# Fitting a minibinder to an LprI family protein

On one helix of the target, a lysozyme inhibitor LprI family protein from Pseudomonadaceae, sits an arginine with unlikely company. The starting design, a helical minibinder of 79 residues, laid a tyrosine against it but also brought a second arginine, equally positive, close by.

Target sequence: MNTKEKTSIALLILALPLLGQATENPCTEIKVSQHVAQCAKYRKDKSDTLLNLTYKNTFEKIKIQYINHSKLSRQYTETLKTAQRAWLRLRDADCKLEAFQIEETAEAYQTTLDNCTTKLNYDRIKFLDEVTANI

Starting binder sequence: LSSSERMNLEIFRDQAEYYLDEARRSNSPLEIRRLRDSLRGAAERFLRLAGSSEELAAEIRETYEQTLARLERIERERE

Folding the sequences together gives this model.
């Protein structure tokens, strides 16, 4: 009995990412500070998803546009990778700077990092879309 | 893997390497714990993008587990 239940639990564990998507949106009703932190994390995770999709789309547009110019395509995509890595480091440093006066163990520290990250992610999404708008 | 799936995997691996680089620069176990949480969030996002592709999902999980182990080692070294 317990072995079968452990096996069933293991199968459900493999599906946990999909079940997490069914979790109620914490931003729909904010009543306490805990909901503010949960909402900030939720918004940051959504903005990270969109940033990753935008970055991939930028990569794909370059590869398609330069399909007959493989050396230039490679140089352009390497420039994109270099820019993205530098921007990620700047984003996280700026958000730590914004949160500097908050105790690192406080809930408000992570909330500030998440809100800052979200704001800068949307700025970067706009920039990446603009980069490929002229090609 | 398809060309699109290889691109997804490359992007996730680059992100995982970013978290490792930031952990190596950090002297704060709390910051490194936050980097572990960021890695888990990224893995979850890329697993959703894998959809029904078990081959891509397996590669993402492998990278996640290897990177997590390395982050945990760095975190212990900073304690």
């Amino acid at each position: 009995m317990n072995t079968k239940e452990k096996t069933s639990i293991a199968l459900l564990i493999l599906a946990l990412p999909l079940l997490g998507q069914a979790t109620e949106n914490p931003c729909t009703e904010i009543k306490v500070s805990q909901h503010v932190a949960q909402c900030a994390k939720y918004r940051k995770d959504k903005s990270d998803t969109l940033l990753n999709l935008t970055y991939k789309n930028t990569f794909e547009k370059i590869k398609i546009q330069y399909i007959n110019h493989s050396k230039l395509s490679r140089q352009y995509t390497e420039t994109l990778k270099t820019a993205q890595r530098a921007w990620l480091r700047l984003r996280d440093a700026d958000c730590k700077l914004e949160a500097f006066q908050i105790e690192e163990t406080a809930e408000a520290y992570q909330t500030t990092l998440d809100n800052c990250t979200t704001k800068l992610n949307y700025d970067r999404i706009k920039f990446l879309d603009e980069v490929t708008a002229n090609i | 893997l398809s060309s699109s799936e290889r691109m997804n995997l490359e992007i996730f691996r680059d992100q995982a390497e970013y978290y490792l680089d930031e952990a190596r620069r950090s002297n704060s176990p709390l910051e490194i714990r936050r980097l572990r949480d960021s890695l888990r969030g990224a893995a979850e996002r890329f697993l959703r993008l894998a959809g029904s592709s078990e081959e891509l999902a397996a590669e993402i999980r492998e990278t996640y587990e290897q990177t997590l182990a390395r982050l945990e080692r760095i975190e212990r070294e900073r304690e």

That arginine was the target's Arg89. The binder's first helix ran past it and the target's Lys56 and Lys81, while its second helix faced Asp48, Asn52 and Leu53. All structures and binding outcomes here were predicted by computer, not measured. Each trial was compared with the parent sequence, the best design up to that point.

## Trial 1: Positions 7, 10 and 48

Mutating methionine 7 to lysine, glutamate 10 to aspartate and arginine 48 to tyrosine made predicted affinity fall sharply. On the first helix, Met7 had rested against the target's Lys56 and Phe59, and Glu10 had formed a salt bridge with Lys81. In the shifted pose, Asp10 only grazed the target's Lys46, while Lys7 and the second helix's Tyr48 held nothing. Losing the first-helix contacts probably hurt, though no mutation was tested alone.

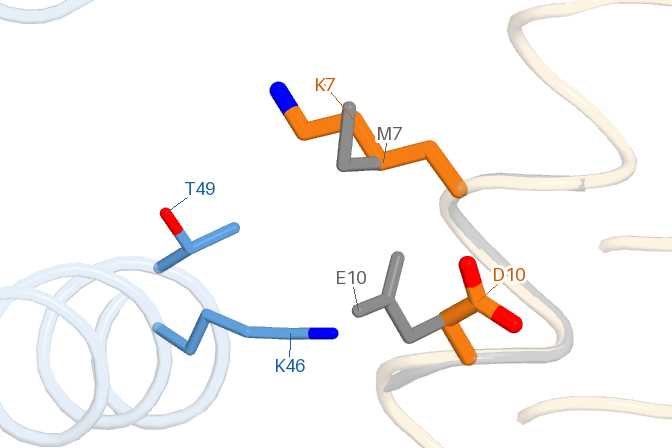
Methionine 7 to lysine and glutamate 10 to aspartate near the target's Lys46 and Thr49, with the old binder overlaid on the new pose (old side chains gray, new orange, target residues blue). In every panel, a dashed line is a polar contact in that particular model; some don't hold up in repeat predictions, and the text doesn't count them.

## Trial 2: Position 25

With arginine 25 changed to asparagine, the design came out far behind in the prediction. This first-helix arginine had leaned on the target's Arg89 despite their matching charges, and the variant could not be placed reliably. Arginines can stack their flat ends together, so that contact may have outweighed the repulsion.

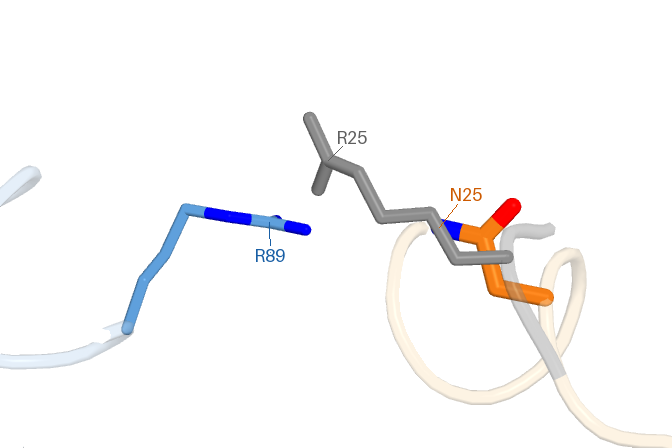
Arginine 25 to asparagine beside the target's Arg89.

## Trial 3: Positions 24, 30 and 48

Arginine 24, leucine 30 and arginine 48 all went to alanine, and the modelled interaction got stronger. Position 24, on the first helix, had no lasting contact before or after. On the second helix, Leu30 had skimmed the target's Glu104 and Thr105, and Arg48 had brushed Gln21 and Thr49. The pose shifted, with Ala30 settling against Glu104 and Ala48 left free.

Less bulk, or less positive charge near a site rich in lysine and arginine, may have helped. All three mutations entered the parent sequence, their separate effects unknown.

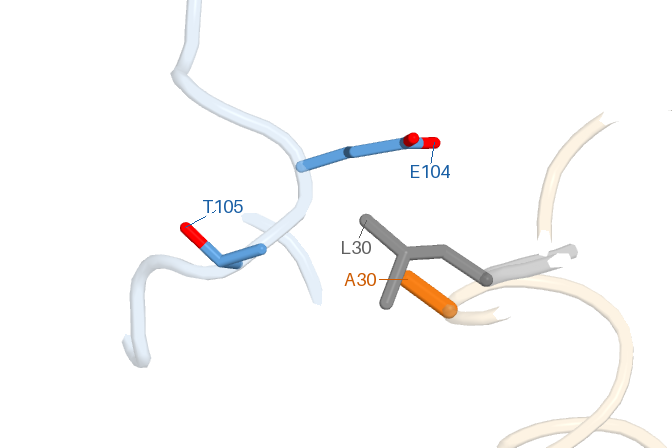
Leucine 30 to alanine by the target's Glu104 and Thr105.

## Trial 4: Position 44

Changing glutamate 44 to arginine left predicted affinity about level. This second-helix glutamate had no regular partner, whereas the arginine reached the target's Leu19. That contact lay outside the main site and apparently added little, so the parent sequence stayed.

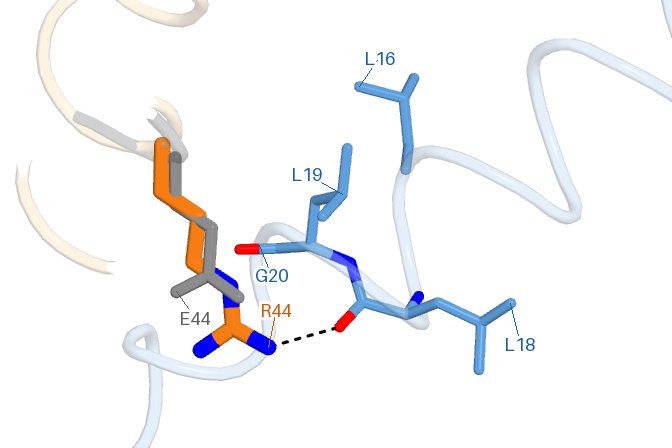
Glutamate 44 to arginine near the target's Leu16, Leu18, Leu19 and Gly20.

## Trial 5: Positions 18, 44 and 65

The modelled interaction became much weaker with tyrosine 18 to phenylalanine, glutamate 44 to glutamine and glutamate 65 to leucine. The first helix's Tyr18 had nestled among the target's Arg85, Leu88, Arg89 and Asp92, hydrogen bonding to Asp92 and the Leu88 backbone. Phenylalanine kept most of the packing but lacked the hydroxyl for those bonds.

Gln44 touched the target's Leu19, and position 65, on the third helix, stayed clear. The missing hydroxyl was the likeliest cause, though it was not isolated.

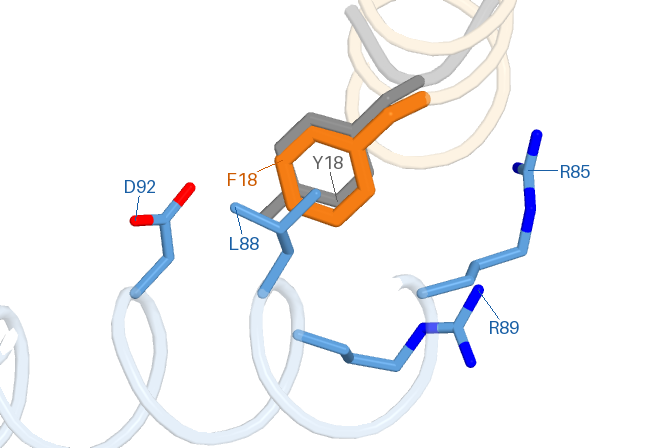
Tyrosine 18 to phenylalanine among the target's Arg85, Leu88, Arg89 and Asp92.

## Trial 6: Position 18

Tyrosine 18 to aspartate, on its own, sent predicted affinity steeply down. No dependable binding arrangement emerged. Aspartate might seem suited to the target's nearby arginines, but it is short, has no ring and could repel Asp92. Together with the previous trial, this suggested that the pocket wanted both ring and hydroxyl.

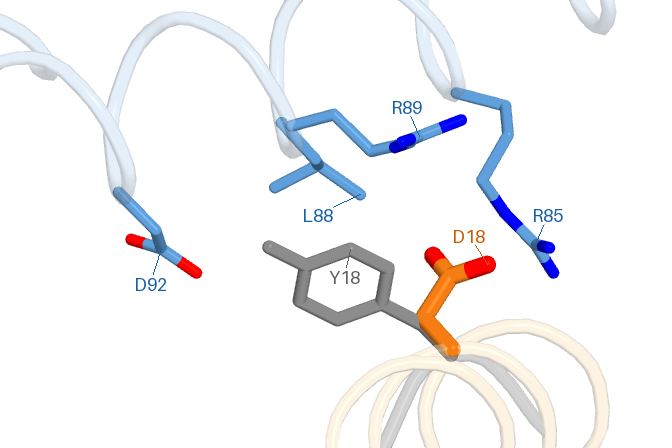
Tyrosine 18 to aspartate, overlaid on the earlier pose with the target's Arg85, Leu88, Arg89 and Asp92.

## Trial 7: Position 8

Mutating asparagine 8 to aspartate put the design ahead in the prediction. Early in the first helix, Asn8 had lain against the target's Lys56 and hydrogen bonded to it. Aspartate kept the fit and formed a salt bridge, while the binder's Gln15 gained a hydrogen bond to the target's Asn52. Adding a complementary charge in nearly the same shape probably explained the gain, and Asp8 was carried forward.

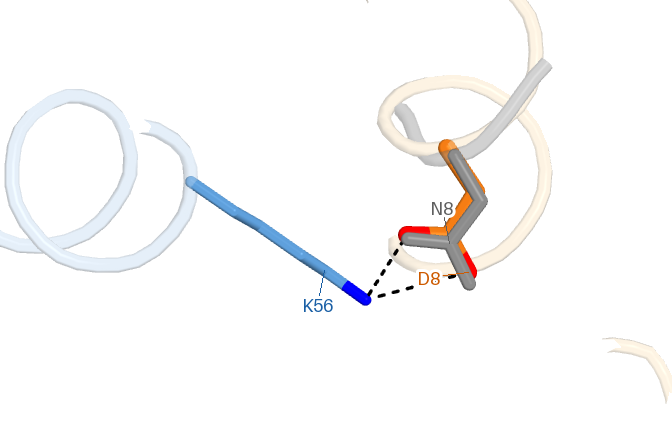
Asparagine 8 to aspartate next to the target's Lys56.

## Trial 8: Position 45

When arginine 45 became leucine, predicted affinity rose. From the second helix, the arginine had formed salt bridges with the target's Asp45 and Asp48, but sat near the positive Lys44. Leucine instead tucked against the target's Asn52 and Leu53.

The pose shifted too. The binder's Met7 met Glu60, Ile11 met Phe59 and Asp14 met Lys81, while Ser4 and Met7 let go of Lys56 and Glu10 lost Lys81. Nonpolar packing and the new seating seemed to be worth more than exposed salt bridges, which compete with water. Leu45 joined the parent sequence.

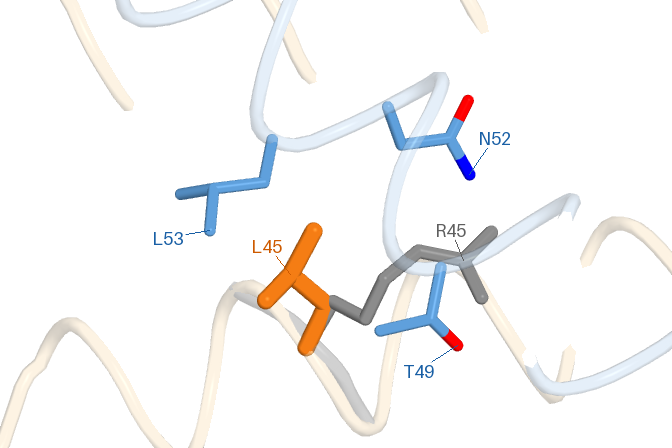
Arginine 45 to leucine near the target's Thr49, Asn52 and Leu53, with the old binder overlaid on the new pose.

## Trial 9: Position 38

Serine 38 to aspartate made little difference to the modelled interaction. The second-helix serine had just reached the target's Asp48. Aspartate paired with the target's Lys44 but also approached the negative Asp45 and Asp48, so attraction and repulsion may have cancelled. Several first-helix contacts rearranged as well, and the mutation was not kept.

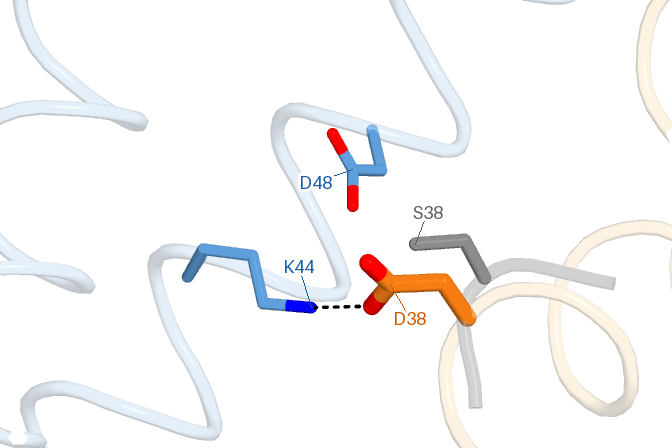
Serine 38 to aspartate by the target's Lys44 and Asp48.

## Trial 10: Position 17

Predicted affinity held roughly steady when glutamate 17 became glutamine. The first-helix salt bridge to the target's Arg85 dwindled to a faint touch. The binder's Asp21 also paired with Arg85 in the parent sequence, which perhaps made Glu17 dispensable. The parent sequence was unchanged.

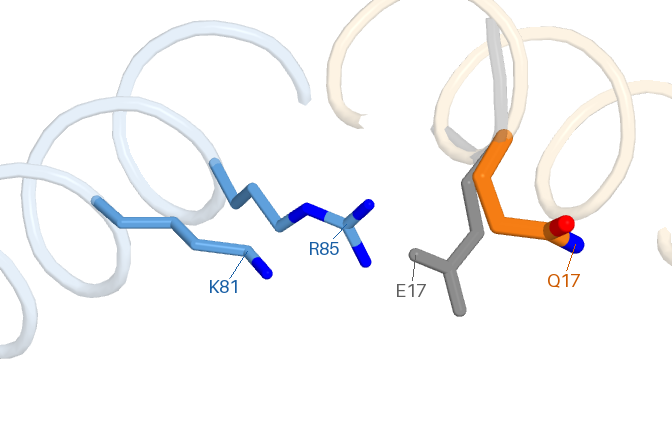
Glutamate 17 to glutamine near the target's Lys81 and Arg85.

## Trial 11: Positions 11, 14 and 46

Isoleucine 11 to methionine, aspartate 14 to glutamate and phenylalanine 46 to lysine left the design far behind in the prediction. On the first helix, Ile11 had fitted against the target's Tyr55, Lys56 and Phe59, and Asp14 had engaged Lys81 and Arg85. The second helix's Phe46 had flanked Lys56.

The binder docked differently, with Met11 on the target's Leu50, Leu53 and Thr54, Glu14 paired with Lys46, and the binder's new Lys46 paired with Asp129. These contacts apparently could not replace the original ones, though the blame could not be divided.

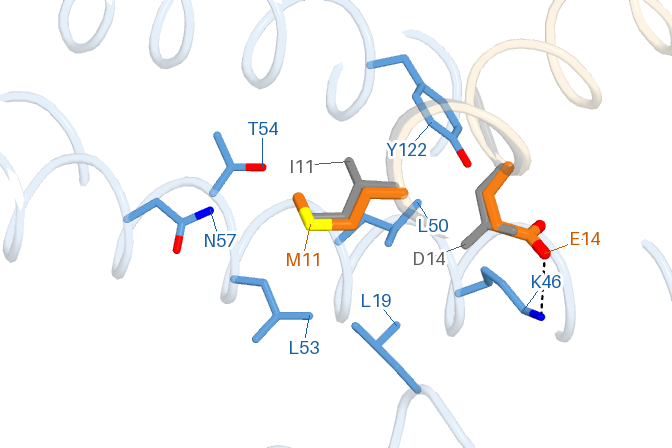
Isoleucine 11 to methionine and aspartate 14 to glutamate near the target's Lys46, Leu50, Leu53 and Thr54, with the old binder overlaid on the new pose.

## Trial 12: Positions 17, 31 and 49

Combining glutamate 17 to isoleucine, glutamate 31 to alanine and leucine 49 to isoleucine greatly weakened the modelled interaction. The variant's position on the target was uncertain. Glu17 had paired with the target's Arg85, while on the second helix Glu31 had paired with Lys96 and Leu49 had pressed against Lys56. Since glutamine was tolerated at 17, losing that charge alone seemed an unlikely explanation. The lost Lys96 pairing or the isoleucines, whose branching suits helices less well, may have mattered.

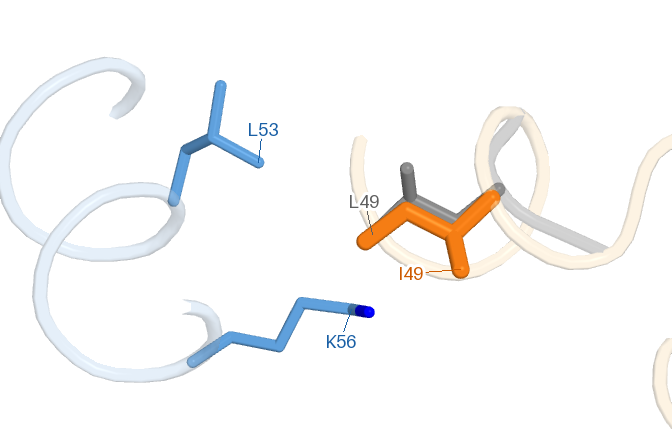
Leucine 49 to isoleucine, overlaid on the earlier pose with the target's Leu53 and Lys56.

## Trial 13: Positions 21, 22 and 34

Predicted affinity fell a long way with aspartate 21 to alanine, glutamate 22 to tryptophan and arginine 34 to aspartate. The first-helix acids had formed salt bridges with the target's Arg85 and Arg89, respectively. The second helix's Arg34 had reached Gln110, Leu113, Asp114 and Thr117.

In a different pose, Ala21 had no partner, Trp22 lay on the target's Lys41 and Asp45, and Asp34 grazed Thr23. Removing the acids that faced the target's arginines was one plausible cause.

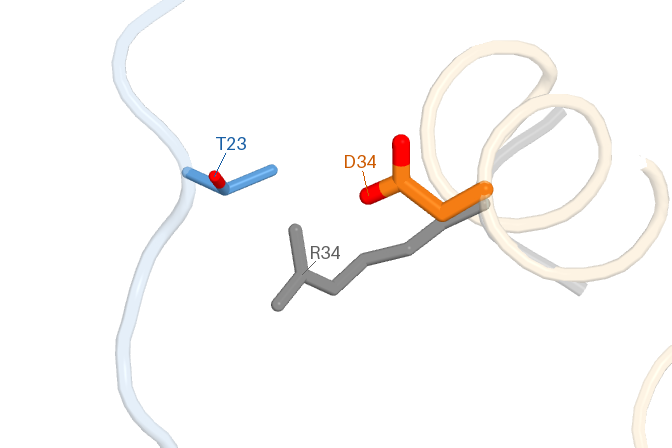
Arginine 34 to aspartate near the target's Thr23, with the old binder overlaid on the new pose.

## Trial 14: Positions 14, 19 and 22

Aspartate 14 to glutamate, tyrosine 19 to lysine and glutamate 22 to leucine, all on the first helix, produced a much weaker modelled interaction. The binder relocated, and positions 14 and 22 lost their salt bridges to the target's Lys81 and Arg89. Tyr19 had only brushed the target's Asn52, whereas Lys19 found Asp129. Positions 14 and 22 had each now figured in another large loss, which suggested their importance without proving it.

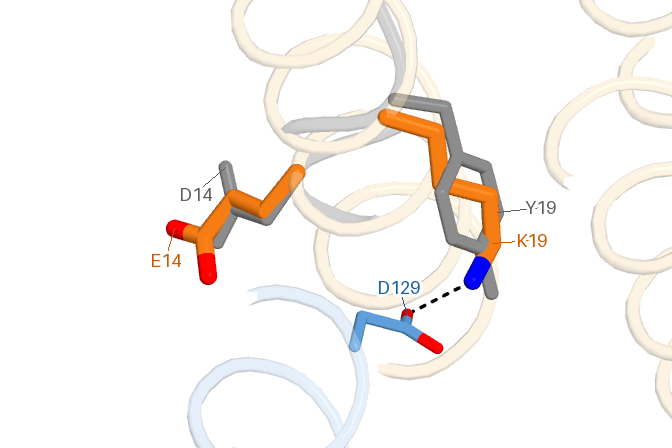
Aspartate 14 to glutamate and tyrosine 19 to lysine with the target's Asp129, the old binder overlaid on the new pose.

## Trial 15: Position 15

Glutamine 15 to arginine came out far behind in the prediction. The first-helix glutamine had by now only light contact with the target's Asn52, while arginine hydrogen bonded to it and reached Leu88. Elsewhere, the binder's Asp14 lost its packing against Lys81 and Arg34 lost its salt bridge to Asp114. The contacts did not clearly explain so large a drop, though extra bulk and positive charge may have been unwelcome.

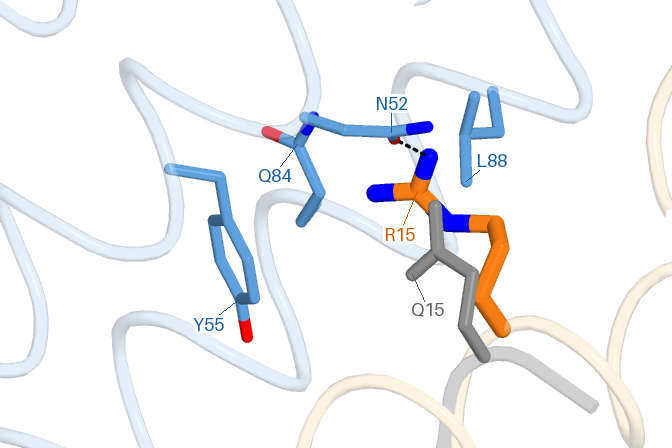
Glutamine 15 to arginine among the target's Asn52, Tyr55, Gln84 and Leu88.

## Trial 16: Position 49

Swapping leucine 49 for tyrosine lowered predicted affinity substantially. Both side chains lay against the target's Lys56 from the second helix. The binder's Tyr18 and Glu22 lost contacts with Arg89, but similar changes had been harmless in trial 9. The contacts left the result unexplained, although both replacements tried at 49 were consistent with a preference for leucine's shape.

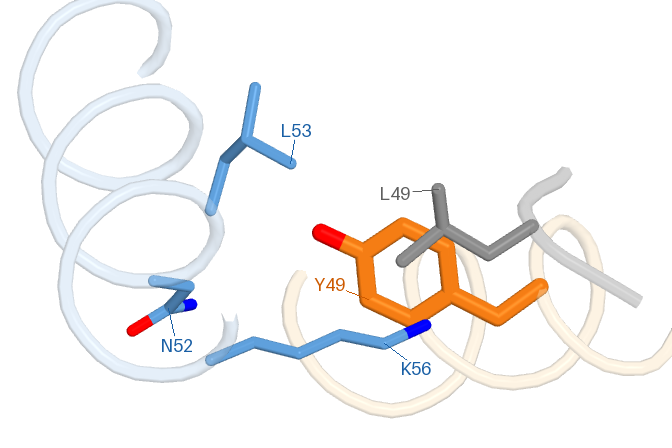
Leucine 49 to tyrosine beside the target's Asn52, Leu53 and Lys56.

## Trial 17: Position 34

With arginine 34 changed to valine, the design came out about even in the prediction. Valine gave up hydrogen bonds to the target's Gln110 and Thr117, packing against Leu113 and a salt bridge to Asp114. It also removed a positive charge near Lys44, and the binder's Leu49 gained contact with Leu53. These changes may have offset one another, and the parent sequence stayed.

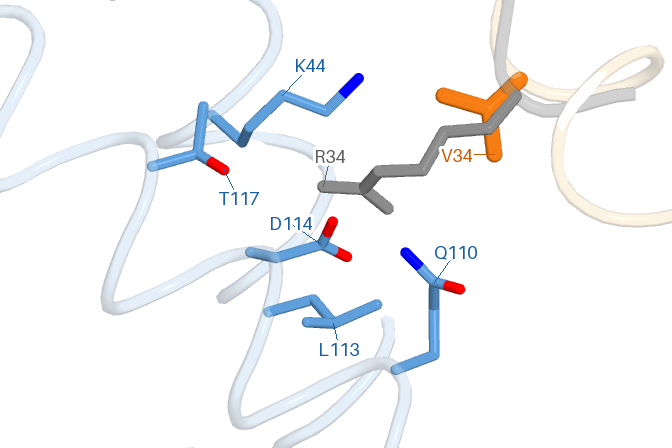
Arginine 34 to valine near the target's Lys44, Gln110, Leu113, Asp114 and Thr117.

## What the target wants

The best design came from trial 8, carrying alanines at 24, 30 and 48, aspartate at 8 and leucine at 45. Its predicted binding was far stronger than the starting design's, and its interface was modelled with confidence.

Final binder sequence: LSSSERMDLEIFRDQAEYYLDEAARSNSPAEIRRLRDSLRGAAELFLALAGSSEELAAEIRETYEQTLARLERIERERE

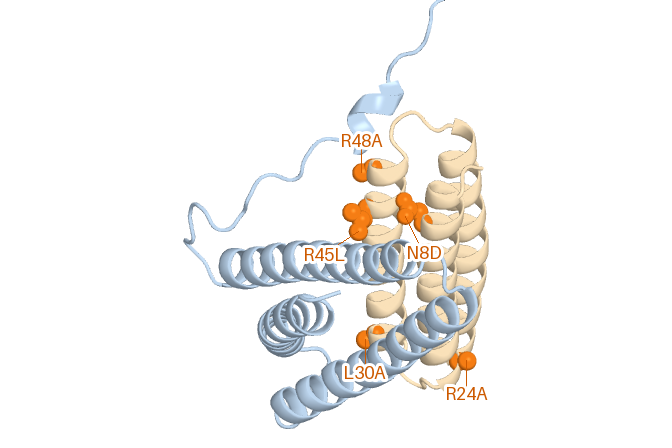
The final complex, with the target pale blue, the binder pale orange and the side chains that differ from the start as orange spheres.

The predictions favor tyrosine at binder position 18 and arginine at 25, both beside the target's Arg89, and aspartate at 8 opposite Lys56. They favor leucine at 45 against Asn52 and Leu53, and at 49 against Lys56.

Evidence from combined mutations is less direct. It supports small side chains at 24, 30 and 48, and nonpolar Met7, Ile11 and Phe46 around the target's Tyr55, Lys56 and Phe59. It also supports acids at 14, 21, 22 and 31, facing Lys81, Arg85, Arg89 and Lys96, respectively. Glu17 and Arg34 each appeared replaceable despite their salt bridges.

The predictions argue against shortening the side chains at 18 or 25, and against putting arginine at 15 or tyrosine at 49. Above all, they favor acids matched to the target's positive residues, alongside close nonpolar packing that keeps the binder seated on this face.